Interviewer: The target is a DUF4198 domain-containing protein from Comamonas: MQADGKSLPIQTAINHIVVPKPFSDLRFSATGFDDGVLTYYQARYGRQDIQARNDLELVPIHPDGNTFRLIFKGRAVAASQVNIETGEGWRRSLTPSKDGTVSFTPSFPGLYVLEVSARVNDAVVAVGGKKYSDVRYTATLSFIVPQQEGR

The starting design is a 65-residue minibinder: MRKYEASLSKKDRRVEANAEVDENDILTIRRPSGEVLHTVSAKGLSNEEVFSIYRQVLINVMANE

Backbone model:
């Protein structure tokens, strides 16, 4: 069954959130246990809150801005790259600036999704009687760039 | 059998649920209390696709509470 990709892209394989407007800064966190790998899947919709609340999160420098910083467990960290994709299929990799931020200039309105992944070095995590040394995070940030007047 | 735990949060509100995909590829999403929130086939779906369904269920719960 295909859903309308503009309003409900639930059948896509993208770890991101799209919601009607009354939600802002909505966060999702899930844990997957598969094949000796512990993965934390984290997603955020909205870019108003400048504070991180998920363990791995891209946060805006300014509310509703297009410049972001990566936070891991409350501390700014350097990403090697941040992937960006739009609902129309445009894709790029963004390289952080020297100050650790990533920026983009939106060329058109619509859904934008930023994505970053990380593997925890030297991890040993015990969950449910199993011990994991391969611990990974994937984090997305999604938002709608509004159509400007007359466009 | 694959098991998943997830939560959705907005400011002070938090919705939690557990999910399982059984041997017949049936995804069942439940509150921690055991209440079934949703049941659907996950045949041929990746983890990311299961999480998309899971997310939407939690969003709907939060919107209705």
């Amino acid at each position: 069954m295909q859903a309308d990709g503009k309003s409900l892209p639930i059948q896509t394989a993208i770890n991101h959130i799209v919601v009607p407007k009354p939600f802002s800064d909505l966060r999702f966190s899930a844990t997957g246990f598969d094949d000796g790998v512990l993965t934390y899947y984290q997603a955020r919709y909205g870019r108003q809150d400048i504070q991180a609340r998920n363990d791995l999160e891209l946060v805006p420098i300014h509310p509703d801005g297009n410049t972001f910083r990566l936070i891991f467990k409350g501390r700014a960290v350097a990403a090697s790259q941040v992937n960006i994709e739009t609902g129309e299929g445009w894709r790029r990799s963004l390289t952080p600036s020297k100050d650790g931020t990533v920026s983009f200039t939106p060329s058109f309105p619509g859904l934008y999704v930023l994505e970053v992944s990380a593997r925890v070095n030297d991890a040993v995590v015990a969950v449910g009687g199993k011990k994991y040394s391969d611990v990974r995070y994937t984090a997305t940030l999604s938002f709608i760039v509004p159509q400007q007047e007359g466009r | 059998m694959r098991k998943y735990e997830a939560s959705l949060s907005k400011k002070d509100r938090r919705v939690e649920a557990n999910a399982e995909v059984d041997e017949n590829d049936i995804l069942t999403i439940r509150r921690p209390s055991g209440e079934v929130l949703h049941t659907v086939s996950a045949k041929g779906l990746s983890n990311e696709e299961v999480f998309s369904i899971y997310r939407q269920v939690l969003i709907n719960v939060m919107a209705n509470e």

Where do they meet?

Designer: The binder's first strand pairs with the target strand from Arg27 to Thr31. Its helix covers target Phe28 and Tyr41 and loop residues between Ile14 and Phe23. All structures and binding effects here are computed, not observed.

Interviewer: What does binder Ser7→Gln do in the first round?

Designer: Ser7 makes a backbone hydrogen bond with target Ser29. The mutation is expected to make little difference, so the start remains our baseline, the best design so far. Glutamine keeps that bond, which needs no particular side chain.

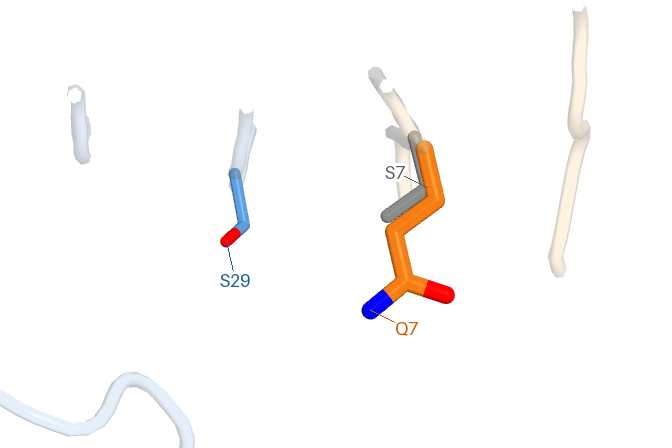
Ser7→Gln beside target Ser29, with the old side chain gray, the new one orange and target residues blue. These views use one predicted model apiece and draw its polar contacts as dashes; a bond that most other predictions lack is treated as absent in the text.

Interviewer: And next door, Leu8→Phe?

Designer: Leu8 rests against target Leu26 and Phe28. This variant is less likely to bind, by the model. No reliable pose emerges, so I can only suggest that the ring fits poorly where leucine sat.

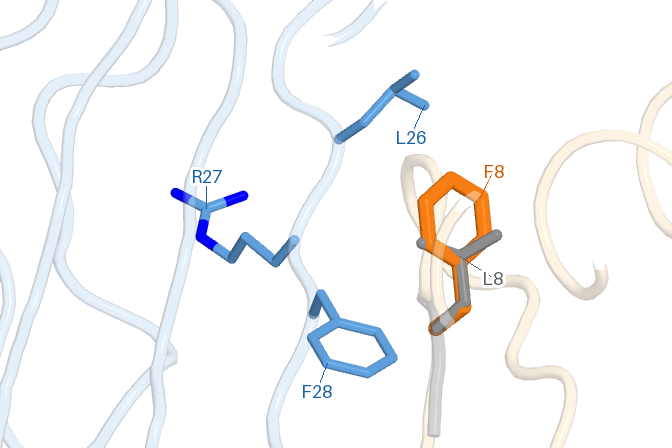
Leu8→Phe with target Leu26, Arg27 and Phe28.

Interviewer: What about Ser52→Leu, in the binder's helix?

Designer: Ser52 grazes target Ile14. Predicted binding is about the same, so serine stays. Leucine settles against Ile14, but binder Arg55 loses its packing with target His16, perhaps offsetting the gain.

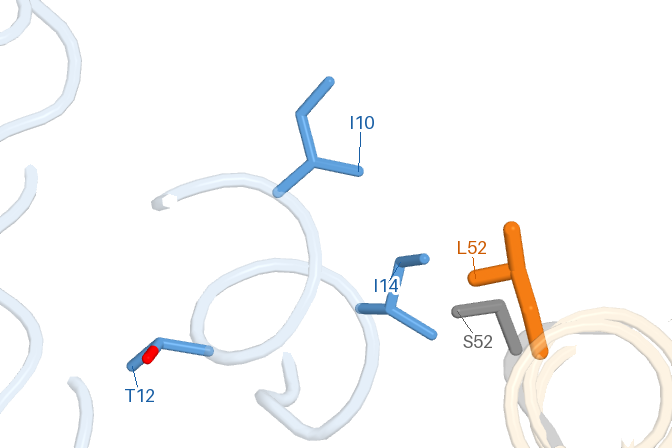
Ser52→Leu with target Ile10, Thr12 and Ile14.

Interviewer: A helical turn away, Glu49→Tyr?

Designer: Glu49 has no consistent contact with the target. The mutation is expected neither to help nor to hurt, and is set aside. Tyrosine only brushes target Ile14, probably burying too little surface to matter.

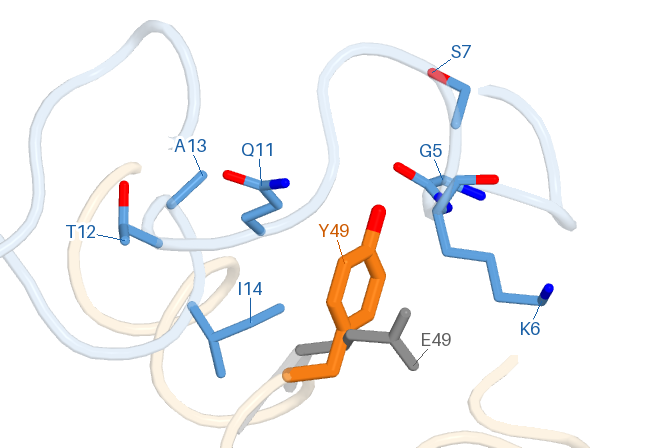
Glu49→Tyr near target residues including Thr12, Ala13 and Ile14.

Interviewer: How does Leu58→Met fare?

Designer: Leu58 reaches from the helix to target Phe28. By the model, binding is about as likely as before, and the baseline stands. Methionine, similarly hydrophobic, appears to fill the same role against Phe28, though binder Arg55 stops packing against target His16.

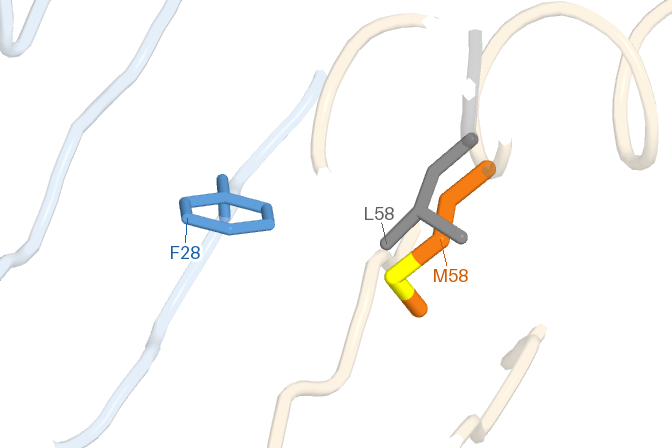
Leu58→Met beside target Phe28.

Interviewer: Back on the strand, Leu8→Pro?

Designer: This again replaces the leucine touching target Leu26 and Phe28. It is expected to hurt. The pose is uncertain, but proline lacks a backbone NH and tends to distort strands, which could disturb the pairing.

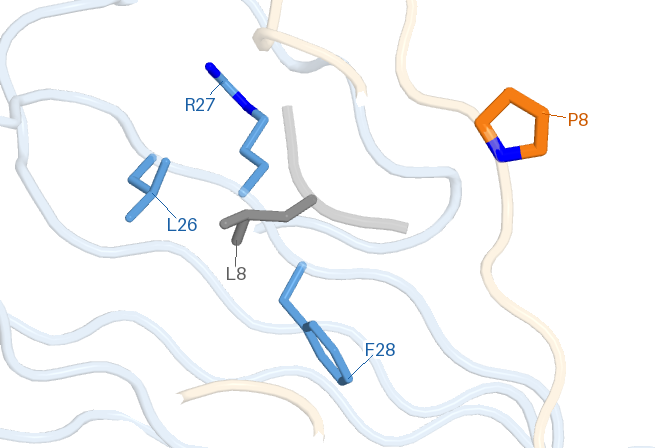
Leu8→Pro laid onto the baseline's pose, with target Leu26, Arg27 and Phe28.

Interviewer: And Ala6→Gln?

Designer: Ala6, on the same face of the strand, meets target Phe28 and Ala30. The model makes binding less likely. It cannot place this variant with confidence; possibly the space suits only a small side chain.

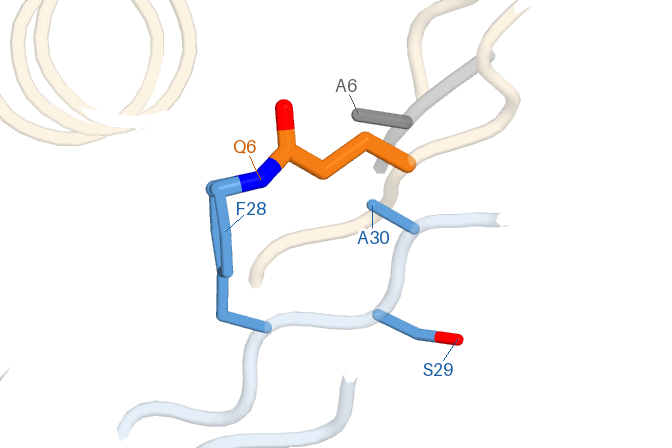
Ala6→Gln with target Phe28, Ser29 and Ala30.

Interviewer: What happens with Lys3→Arg?

Designer: Lys3, early in the strand, lightly touches target Thr31 and Phe33. Arginine is expected to help, and joins the baseline. Yet it makes no stable target contact, and binder Phe51 loses its contact with target Phe28. The contacts don't explain this result.

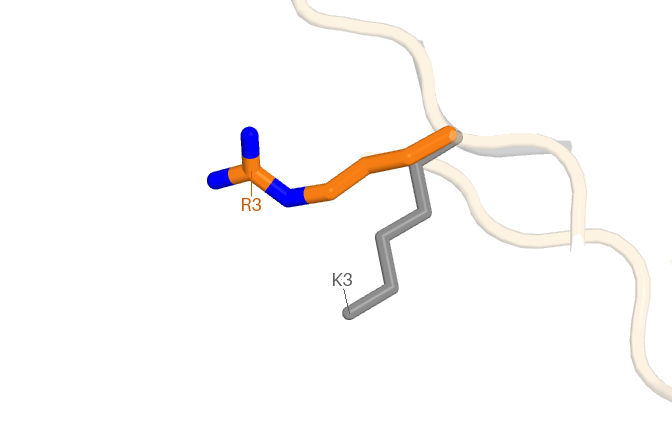
Lys3→Arg, with no target residue close enough to draw.

Interviewer: At the strand's other end, Lys10→His?

Designer: Lys10 lies against target Phe23. With histidine the design is more likely to bind, by the model, and becomes the baseline. His10 keeps Phe23, adds target Leu26 and hydrogen-bonds to the backbone of target Ser24. A ring that can both pack and hydrogen-bond plausibly suits this loop edge. Elsewhere, binder Phe51 regains target Phe28 and binder Arg55 meets target Asn15, while binder Met62 leaves Leu26.

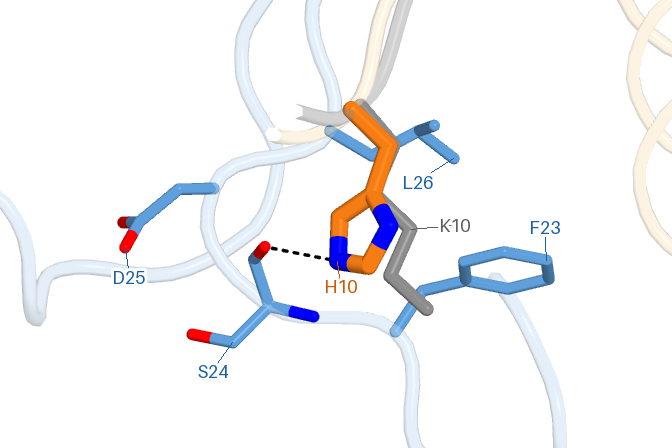
Lys10→His with target Phe23, Ser24, Asp25 and Leu26.

Interviewer: What of its neighbour, Ser9→Lys?

Designer: Ser9 pairs backbone to backbone with target Arg27. Lysine is expected to hurt, so it is dropped. It keeps the pairing, lies along Arg27, and hydrogen-bonds to target Asn54 and the backbone of target Arg53. Placing a positive charge near those arginines may cost more than the contacts return.

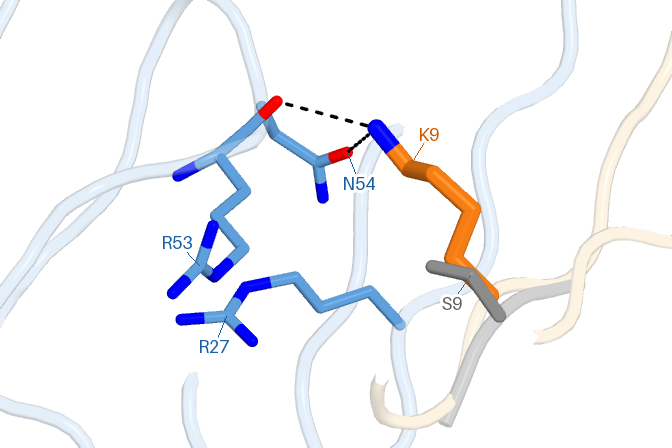
Ser9→Lys with target Arg27, Arg53 and Asn54.

Interviewer: And Leu8→Ser?

Designer: The baseline still has leucine against target Leu26 and Phe28. Binding becomes less likely in the model. Serine trades that packing for a hydrogen bond to the backbone of target Arg27. Binder Glu48 also leaves target Tyr41 and nears the like-charged target Glu115, and binder Ala63 loses target Phe23. Taken with phenylalanine and proline, this suggests position 8 needs leucine's shape as well as its hydrophobicity.

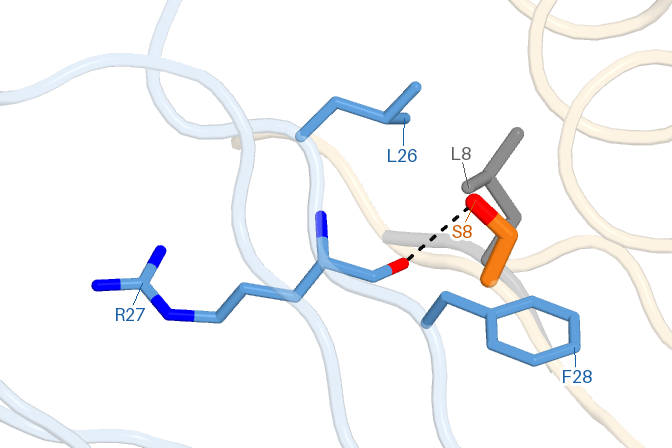
Leu8→Ser with target Leu26, Arg27 and Phe28.

Interviewer: How about Leu58→Tyr?

Designer: Leu58 is one of the helix's contacts with target Phe28. This mutation is expected to hurt. Tyrosine finds no lasting contact with the target, perhaps because its rigid ring cannot fit where leucine and methionine do.

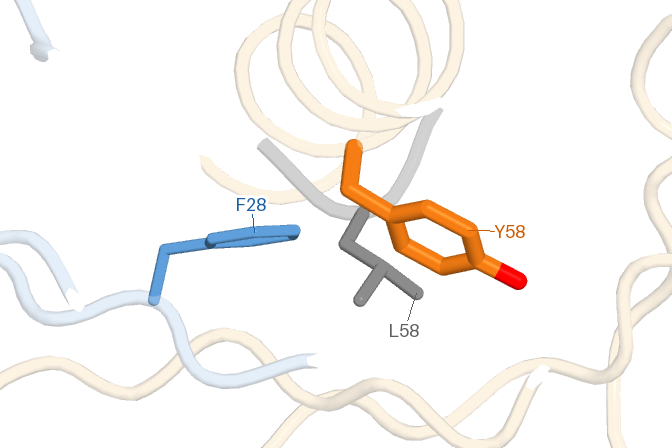
Leu58→Tyr beside target Phe28.

Interviewer: What does the round with Phe51→Lys show?

Designer: Phe51, on the helix, spans target Phe28, Ala30, Gly32 and Tyr41. By the model, the lysine variant is less likely to bind. It retains only Tyr41, while binder Glu48 loses Tyr41 and binder Arg55 loses target Asn15. A charge probably suits this largely nonpolar patch poorly.

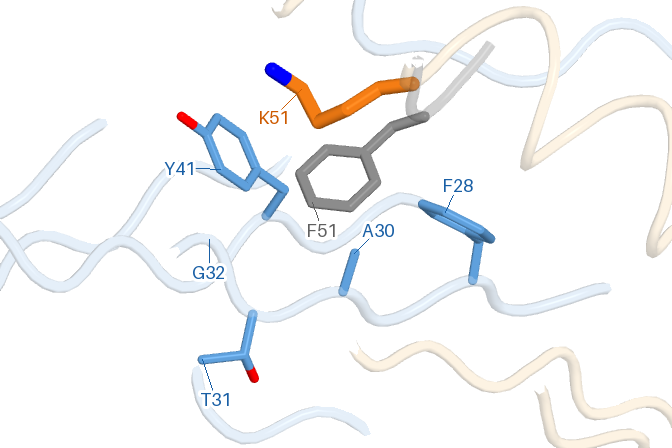
Phe51→Lys with target Phe28, Ala30, Thr31, Gly32 and Tyr41.

Interviewer: On the strand, Tyr4→Ile?

Designer: Tyr4 just skims target Thr31. The swap is expected to hurt, so tyrosine stays. Isoleucine skims Thr31 too, leaving no explanation in the contacts.

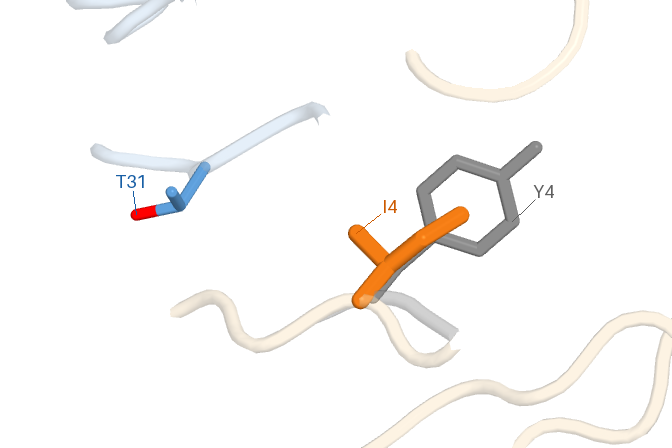
Tyr4→Ile beside target Thr31.

Interviewer: And Phe51→Val?

Designer: The baseline's ring still covers target Phe28, Ala30, Gly32 and Tyr41. Valine is expected to help greatly, and is carried forward. It keeps Phe28 and Tyr41, and the start of the binder strand now engages: Arg2 touches target Asp34, while Arg3 packs against target Phe33 and pairs with its backbone. Binder His10, Glu48 and Ala63 lose target Leu26, Ile14 and Phe23, respectively. A smaller hydrophobic residue may let the strands pair along a greater length.

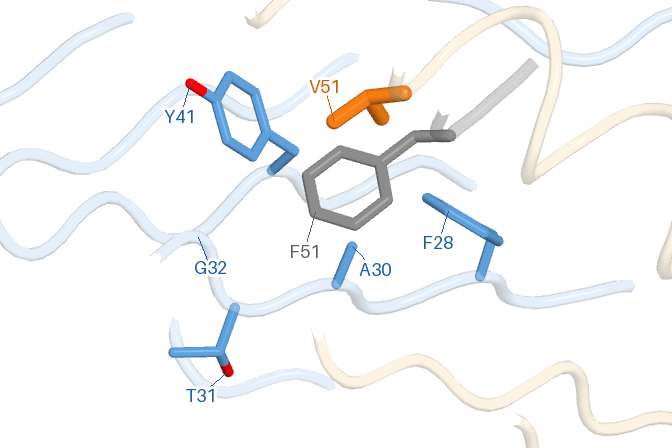
Phe51→Val with target Phe28, Ala30, Thr31, Gly32 and Tyr41.

Interviewer: Nearby in the helix, Glu48→Asp?

Designer: Glu48 leans on target Tyr41. Expected binding hardly moves, and the baseline holds. Aspartate touches target Ile14 instead, apparently an even exchange.

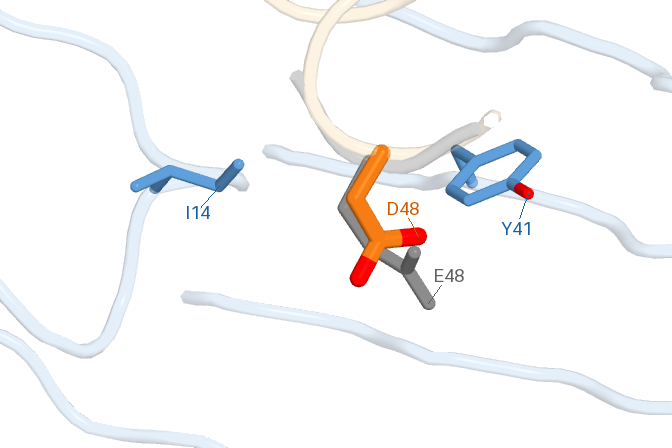
Glu48→Asp with target Ile14 and Tyr41.

Interviewer: What about Val51→Glu?

Designer: Val51 sits against target Phe28 and Tyr41. This variant is far less likely to bind, by the model. Glutamate still touches both rings; binder His10 regains target Leu26, and binder Glu48 loses Tyr41. As with lysine, the likely cost is a charge in a hydrophobic patch.

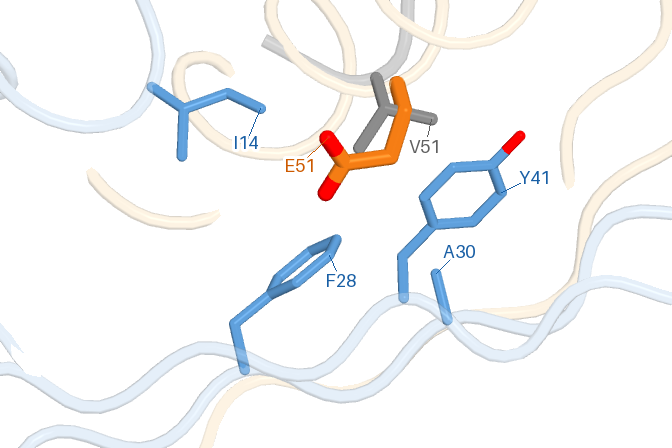
Val51→Glu with target Ile14, Phe28, Ala30 and Tyr41.

Interviewer: Which design comes out best overall?

Designer: The one carrying Lys3→Arg, Lys10→His and Phe51→Val. By the model it is far more likely to bind than the start, and its interface is confidently predicted.

Its sequence is: MRRYEASLSHKDRRVEANAEVDENDILTIRRPSGEVLHTVSAKGLSNEEVVSIYRQVLINVMANE

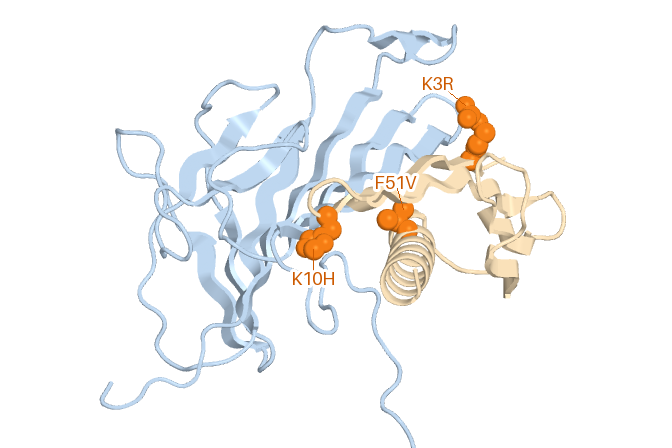
The final complex, with the target pale blue, the binder pale orange and side chains that differ from the start as orange spheres.

Interviewer: So what does this target want from a binder?

Designer: The predictions favor an extended strand pairing, with binder positions 3, 5, 7 and 9 bonded to the backbones of target Phe33, Thr31, Ser29 and Arg27. Around target Phe28 they favor modestly sized hydrophobic side chains on the binder: alanine at 6, leucine at 8, valine at 51, and leucine or methionine at 58.

They also prefer histidine at 10, against target Phe23 and Ser24, and, for less clear reasons, arginine at 3 and tyrosine at 4. Binder Arg55, Ile59 and Met62 contact the target's loops, though no mutation tests them.

They argue against a charge at 51, glutamine at 6, phenylalanine, proline or serine at 8, tyrosine at 58, and lysine at 9 beside the target's arginines. Overall, they favor matching size and polarity to each site over simply adding contacts.